The binder covers a mostly helical surface of HpaR, the homoprotocatechuate degradation operon regulator. A methionine, two prolines and nearby leucines form a nonpolar patch, edged by small polar side chains, basic residues and an arginine-rich loop. Every structure and binding outcome described here is computed rather than measured.

Target sequence: MKSYERALPIALLRAREATLRPFRRELEKIGLTVQQWRVIRVLAEGEPVSATELADLCVLMPPSLSRILKALTERGLIERVANKDARRRMVRITPAGCAKYRAMAGEAAEIYARIEAAFGADRMEALLDLLTDLRKSVEAAEI

Starting binder sequence: PSLEELEREYRQLEQFFTDLFDGAPKDMSDEEFKRENDRFEREFKEFLRKHGLEELIPELFNN

Computed backbone of the complex, before any changes:
């Protein structure tokens, strides 16, 4: 068994917290949590989606997304769309939500650039590839 | 409770969420939607408590 510091879940947790800290600080200035930002980003950068699709894309469990949708809807940042096809309800970003997205997008890009400069752009791409490969390998092994 | 029972109950709650948020349009007022959403949250909390997972409640519901 690896030492605590070398346990994979602990190493991932430490890296996640270190990289999220600057984003959290900027998000607090505009009244958003990291999880709310994930929802705003997905909706601003893509098409309207169902709540089930949104939960998968944002890596959120149903109760967490339920509360985030309520909070963001009450603030007028997102809305449910009446689907003319009557198949599924969809969620989309509002103009006010887009303004929140734009207010943060520049700061987020600068934070990413600073992390890449500190760590190394090529090292970052290699790390991202390995993280993707790790996830797929574990899922395929059905551990 | 068995792992199989836990998984079955979780899938039922997922279906509840899907039906409420993504289901075909229903003749449901905003007030009825709020009551159903509140019921979903209560049932999810009860599920977590039943299976000894109540420490997850703050994380899942404080966001």
């Amino acid at each position: 068994m690896k030492s605590y510091e070398r346990a994979l879940p602990i190493a991932l947790l430490r890296a996640r917290e270190a990289t999220l800290r600057p984003f959290r600080r900027e998000l607090e200035k505009i009244g958003l949590t990291v999880q709310q930002w994930r929802v705003i980003r997905v909706l601003a950068e893509g098409e309207p989606v169902s709540a089930t699709e949104l939960a998968d894309l944002c890596v959120l469990m149903p109760p967490s997304l339920s509360r985030i949708l309520k909070a963001l809807t009450e603030r007028g940042l997102i809305e449910r769309v009446a689907n003319k096809d009557a198949r599924r309800r969809m969620v989309r970003i509002t103009p006010a939500g887009c303004a929140k997205y734009r207010a943060m997008a520049g700061e987020a890009a600068e934070i990413y650039a600073r992390i890449e400069a500190a760590f190394g752009a090529d090292r970052m791409e290699a790390l991202l590839d390995l993280l993707t490969d790790l996830r797929k390998s574990v899922e395929a092994a059905e551990i | 409770p068995s792992l199989e029972e836990l998984e079955r109950e979780y899938r039922q709650l997922e279906q509840f969420f899907t039906d409420l948020f993504d289901g075909a349009p229903k003749d449901m007022s905003d007030e009825e939607f709020k009551r159903e959403n509140d019921r979903f949250e209560r049932e999810f909390k009860e599920f977590l408590r039943k299976h000894g997972l109540e420490e997850l409640i703050p994380e899942l519901f404080n966001n």

The 63-residue minibinder has three helices. The first lays F17 and F21 against the target around A51 and S66, while the second and third gather F40, F44, L60 and F61 around target P63. Each variant carries swaps in the binder and is compared with the baseline, the best design up to that point.

## Variant 1: F17Y+F44L

The predicted affinity of F17Y+F44L sinks far below that of the starting baseline. Binder F17 rests against target A51, P62, L65 and S66, and F44 against P63. The swaps add a hydroxyl to one ring and remove the other ring, and the variant cannot be placed reliably. This pair alone does not tell us which swap is responsible.

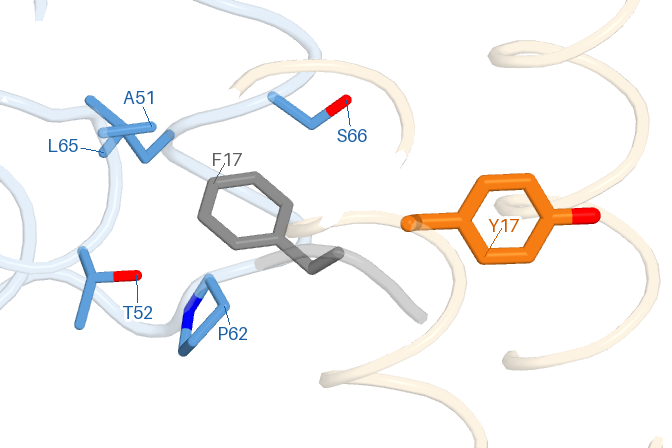
F17Y near target A51, T52, P62, L65 and S66, with the old side chain gray, the new one orange and target residues blue. Dashes in these pictures mark polar contacts in a single prediction; the text goes by what most predictions agree on, which may be fewer bonds.

## Variant 2: L60F

There is reason to expect that L60F weakens binding. In the third helix, binder L60 touches target M61 and P63, and its backbone hydrogen-bonds to S64. Phenylalanine keeps the nonpolar contacts but loses that bond, perhaps because the larger ring displaces the main chain.

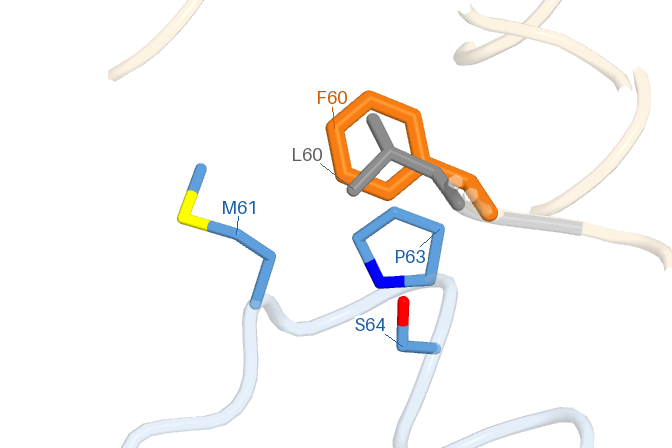
L60F beside target M61, P63 and S64.

## Variant 3: D22V

The computed outcome for D22V is strongly negative for binding. Near the end of the first helix, binder D22 hydrogen-bonds to the backbone of target A51 and T52 and to the T52 side chain, while its own backbone pairs with that of R89. Valine's side chain cannot accept hydrogen bonds, which probably explains why no dependable binding mode emerges.

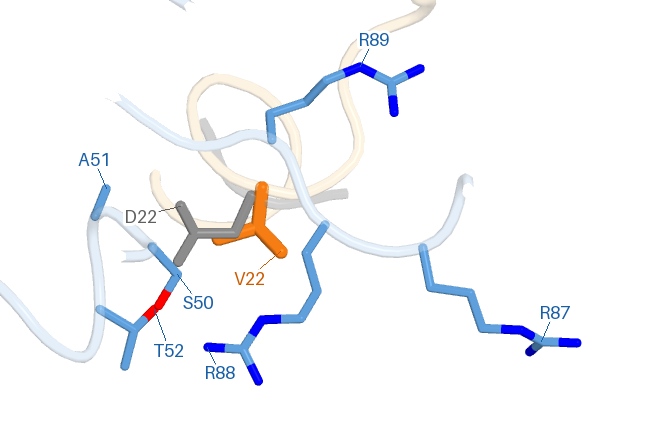
D22V with target S50, A51, T52 and R87 to R89.

## Variant 4: Y10V+F61L

With Y10V+F61L, modelled affinity falls far below the baseline. Binder Y10 covers target M61, and F61 lies against P63 and R67. Both rings give way to smaller aliphatic groups, and the binder's position becomes uncertain. Lost packing is a plausible cause, though it cannot be assigned to either swap.

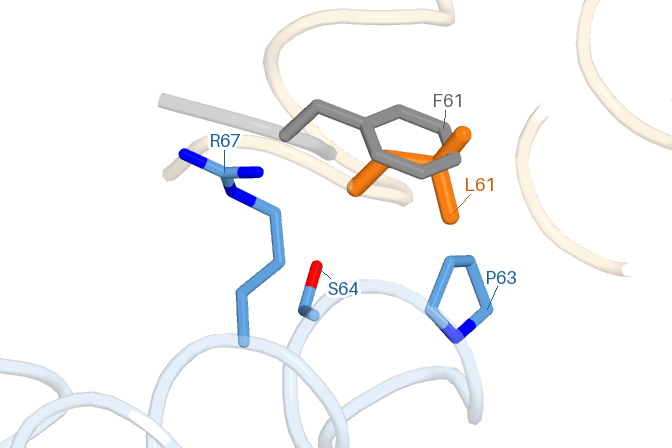
F61L near target P63, S64 and R67, with the variant laid onto the earlier design's pose.

## Variant 5: F44L

We can expect F44L alone to make binding much weaker. The binder's F44 ring reaches from the second helix to target P63, and with leucine there is no convincing complex. Aromatic faces stack well against proline, so hydrophobicity alone may be insufficient. This swap could account for variant 1, leaving the effect of F17Y unknown.

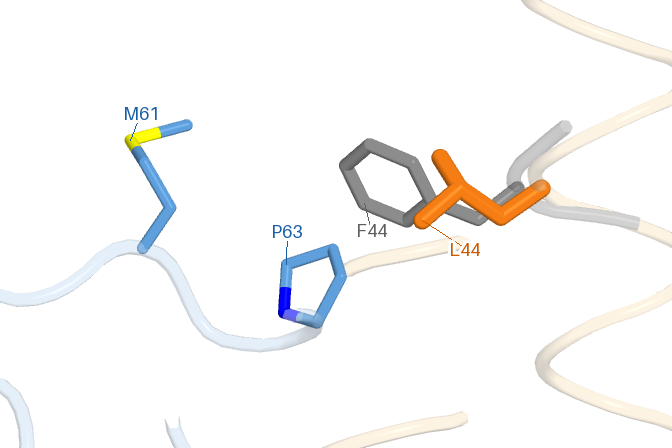
F44L beside target M61 and P63.

## Variant 6: F61Y

Computed against the baseline, F61Y is strongly unfavorable for binding. Binder F61 meets target P63 and R67, with a backbone hydrogen bond to the latter. Tyrosine adds only a hydroxyl, yet the binder no longer settles into a clear position. There may be no room or polar partner at the ring's tip.

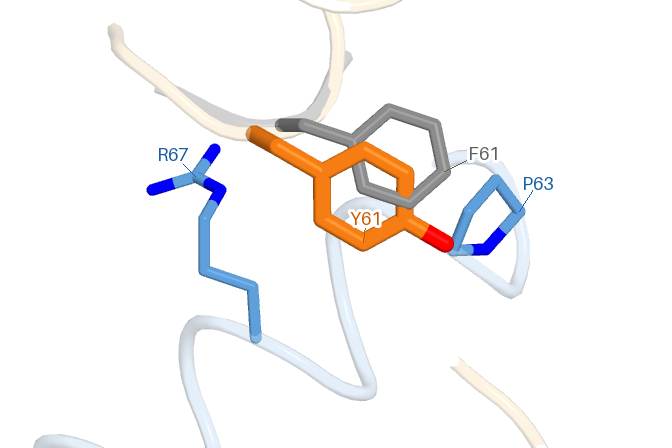
F61Y beside target P63 and R67.

## Variant 7: L60I

The L60I variant's predicted affinity rises above the baseline. Isoleucine preserves the contacts with target M61 and P63 and the backbone bond to S64. Elsewhere, binder F44 now reaches target M61, and binder P25 meets target R87. The branch nearer the backbone may subtly adjust how the helices sit. L60I is carried forward.

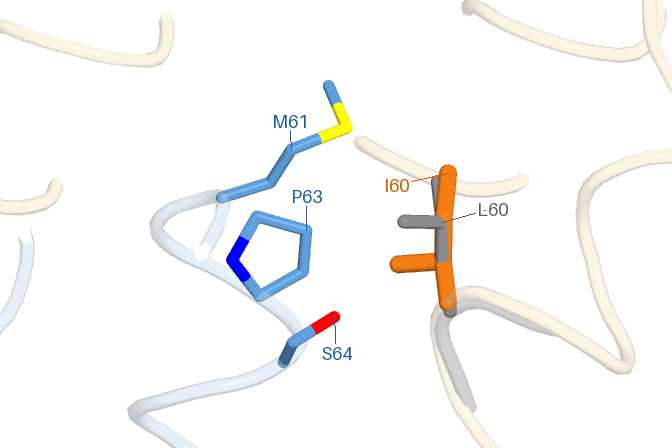
L60I with target M61, P63 and S64.

## Variant 8: K34S+N37T

There is reason to expect stronger binding from K34S+N37T. In the second helix, binder K34 sits near target K70, like charge against like, whereas S34 makes no lasting contact. Binder N37 hydrogen-bonds to target S66, which T37 only grazes. Binder F40 picks up contact with S66, while Y10 leaves target M61. Relief of repulsion may outweigh the lost bond, but the swaps are not tested apart. Both join the baseline.

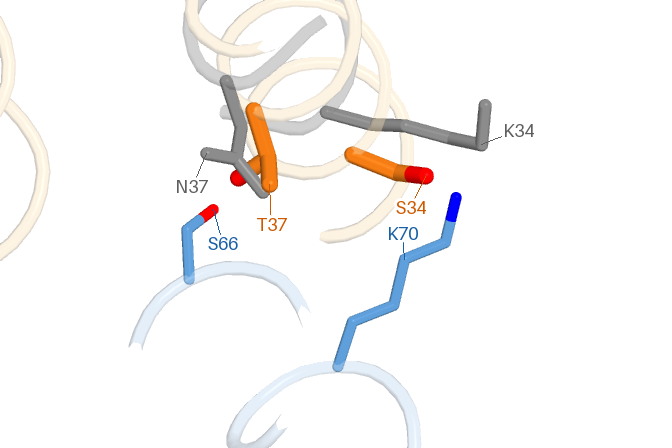
K34S and N37T near target S66 and K70.

## Variant 9: F17V+S34R

For F17V+S34R, the computed effect on binding is sharply negative. Valine removes the binder ring lying against target A51, P62 and L65, while arginine returns a positive charge to the position near target K70. Either could hurt, and there is no trustworthy complex to help distinguish them.

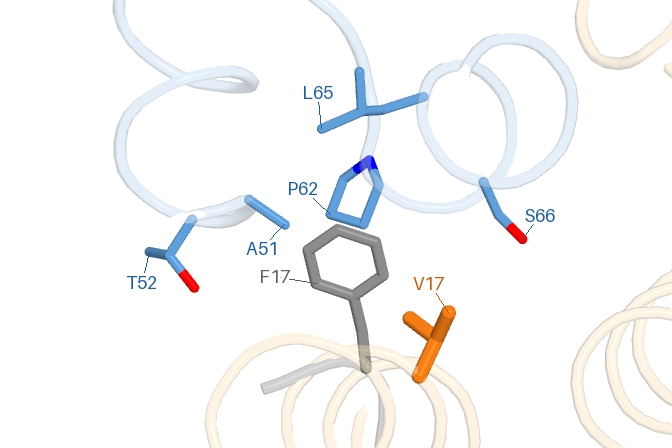
F17V among target A51, T52, P62, L65 and S66.

## Variant 10: F40I+F61D

Predicted affinity for F40I+F61D drops far below the baseline. Binder F40 spans target P62, P63 and S66, but I40 holds no consistent contact. Binder D61 forms a salt bridge with target R67 in place of the ring's packing against P63 and R67. Binder P25 also loses its target contacts. The new charge pair and gains elsewhere apparently cannot repay these losses.

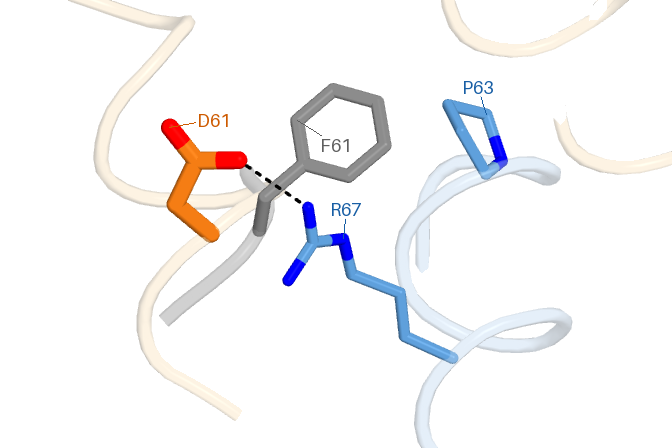
F61D beside target P63 and R67.

## Variant 11: G23Y

G23Y is expected to strengthen binding. At the end of the binder's first helix, glycine only brushes target R87, R88 and R89. Tyrosine lies against R87 and R88 and hydrogen-bonds to R88, plausibly helped by how well a ring fits along an arginine. The backbone of binder D22, A24 and P25 gains hydrogen bonds to target R89, although P25 gives up its packing. G23Y enters the baseline.

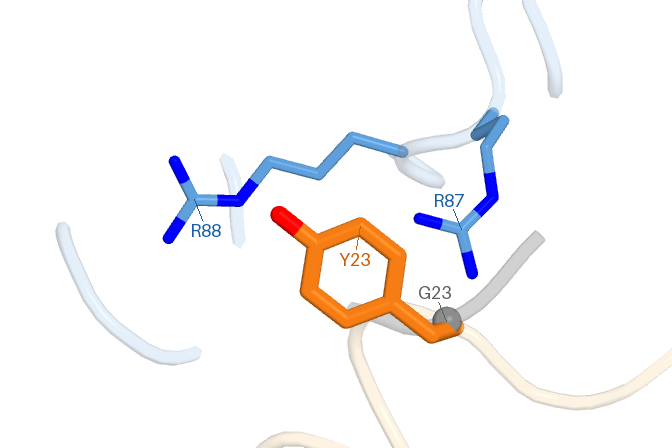
G23Y with target R87 and R88.

## Variant 12: T18E

The computed outcome for T18E is flat for binding. In the first helix, binder T18 hydrogen-bonds to target T52. Glutamate instead leans against T52 and forms a salt bridge with R88. One polar interaction seems to replace another of similar worth, and the baseline keeps threonine.

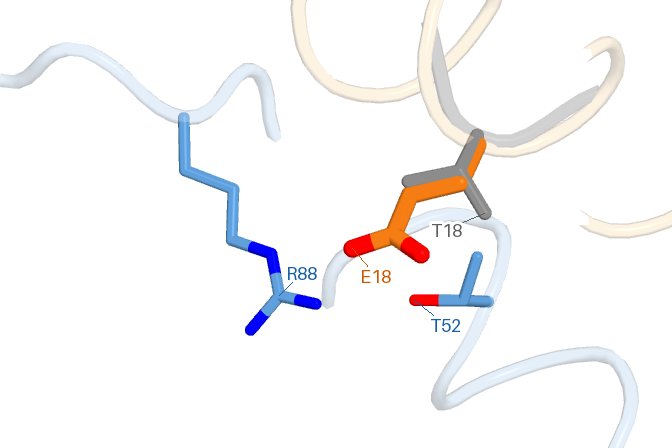
T18E near target T52 and R88.

## Variant 13: F33Y+F40A

The modelled affinity of F33Y+F40A lands far below the baseline. Binder F33 rests against target R80, which tyrosine scarcely reaches, and A40 loses the ring's hold on target P62, P63 and S66. First-helix contacts also rearrange, with binder F17 leaving target A51 and L65 and gaining P63. A gap at position 40 could explain this, but F33Y may contribute.

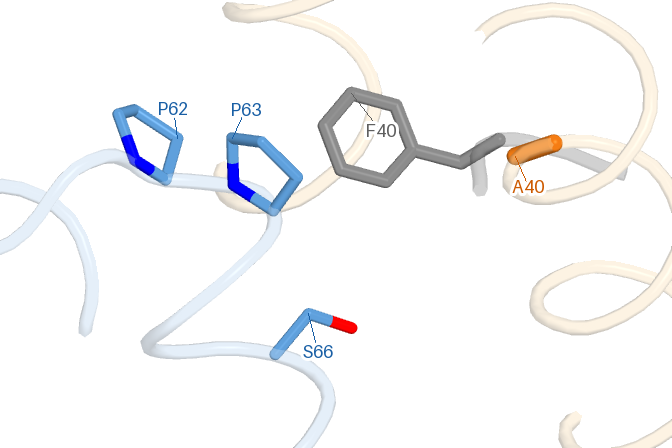
F40A beside target P62, P63 and S66.

## Variant 14: F21D

There is reason to expect much weaker binding with F21D. Binder F21 lies against target A51, S66 and L69. Aspartate still touches them, adding a hydrogen bond to S66 and a salt bridge with R80. However, the binder shifts, its F17 leaves target A51 and L65, and its T18 loses the bond to T52. A charge probably fits poorly on this largely nonpolar spot, despite finding partners.

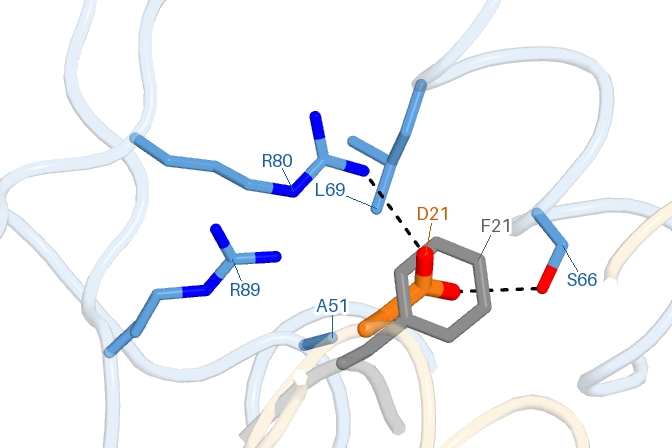
F21D with target A51, S66, L69, R80 and R89.

## Variant 15: T18Q+F40I

Computed against the baseline, T18Q+F40I is strongly negative for binding. The swaps replace the threonine bonded to target T52 and the ring covering target P62, P63 and S66, and no reliable placement results. Since position 18 tolerates glutamate, F40I is the likelier cause, though it is not isolated.

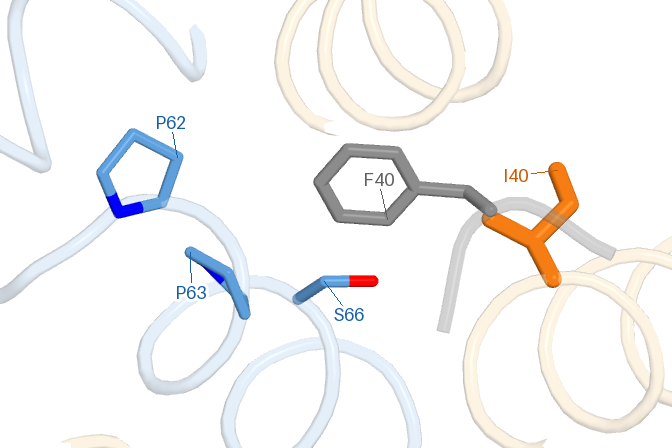
F40I near target P62, P63 and S66.

## Variant 16: L3R

The L3R variant's predicted affinity stays level with the baseline. Near the binder's amino terminus, neither leucine nor arginine makes a persistent target contact, which presumably explains why the added charge matters so little. Leucine stays.

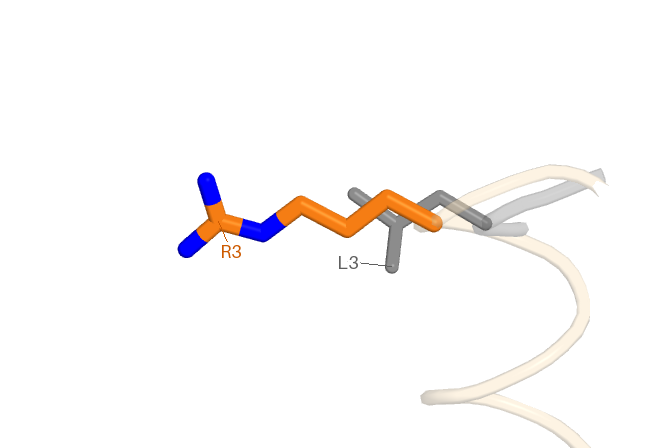
L3R, with no target residue close enough to be drawn.

## Variant 17: I60L

The reversal I60L is expected to make binding neither stronger nor weaker. Both residues touch target M61 and P63 and keep the backbone bond to S64. With leucine, binder F44 loses target M61, and binder P25 its bond to R89. The contacts do not explain why isoleucine's earlier advantage is absent here. The baseline retains I60.

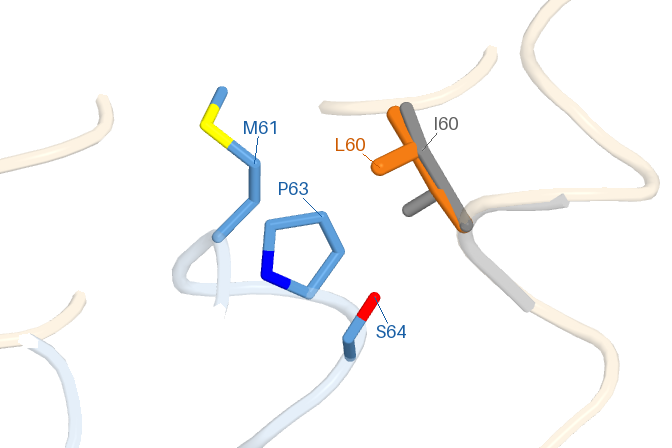
I60L beside target M61, P63 and S64.

## Variant 18: F21I+E41S

The computed result for F21I+E41S is a large loss in binding. Isoleucine replaces the binder ring against target A51, S66 and L69. Serine replaces a second-helix glutamate that hydrogen-bonds to S66 and forms a salt bridge with R67. The resulting complex is too uncertain to interpret, and either loss could matter.

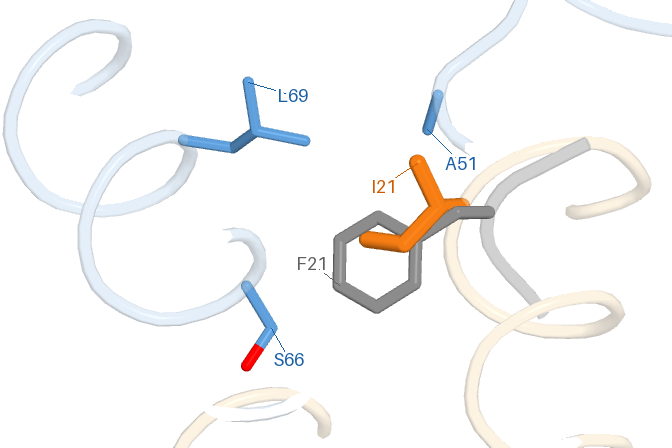
F21I near target A51, S66 and L69.

## Variant 19: E41Q

With E41Q, predicted affinity falls below the baseline. Glutamine keeps the hydrogen bond to target S66 but loses the salt bridge and packing with R67. Binder F61 also stops lying against R67, and binder N63 releases target Q35, despite new backbone bonds from I60 and N63 to R67. Because glutamine is nearly glutamate's shape, the missing charge is the likely cause.

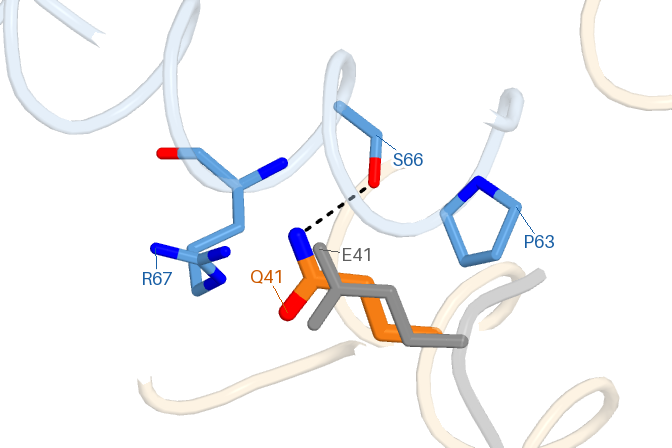
E41Q with target P63, S66 and R67.

## The resulting design

The best design is G23Y+K34S+N37T+L60I, which is predicted to bind far better than the start and has a confidently modelled interface.

Final binder sequence: PSLEELEREYRQLEQFFTDLFDYAPKDMSDEEFSRETDRFEREFKEFLRKHGLEELIPEIFNN

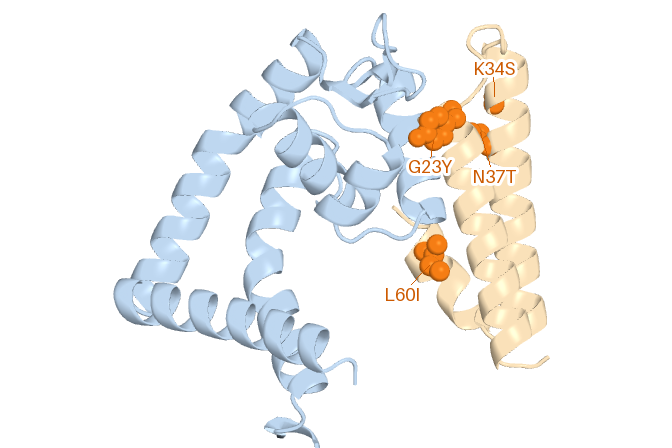
The whole final complex, with the target pale blue, the binder pale orange and side chains that differ from the start as orange spheres.

## What HpaR wants from a binder

The predictions favor phenylalanines over the target's nonpolar patch: binder F17 and F21 by target A51 and the leucines, and binder F40, F44 and F61 around target P63. Single swaps support F21, F44 and F61, while the case for F17 and F40 rests on paired swaps. At binder position 60, isoleucine or leucine suits the site better than phenylalanine.

Around that patch, they favor binder D22 for hydrogen bonds to target A51 and T52, a negative charge at binder 41 facing target R67, and binder Y23 against the arginine loop. The small, neutral S34 and T37 are favored as a pair, while binder positions 3 and 18 allow some latitude.

The predictions argue against shrinking the central rings, making them polar or removing the carboxylates at 22 and 41, and more tentatively against a positive charge near target K70. Where a central ring is traded for a salt bridge, modelled binding ends up much weaker.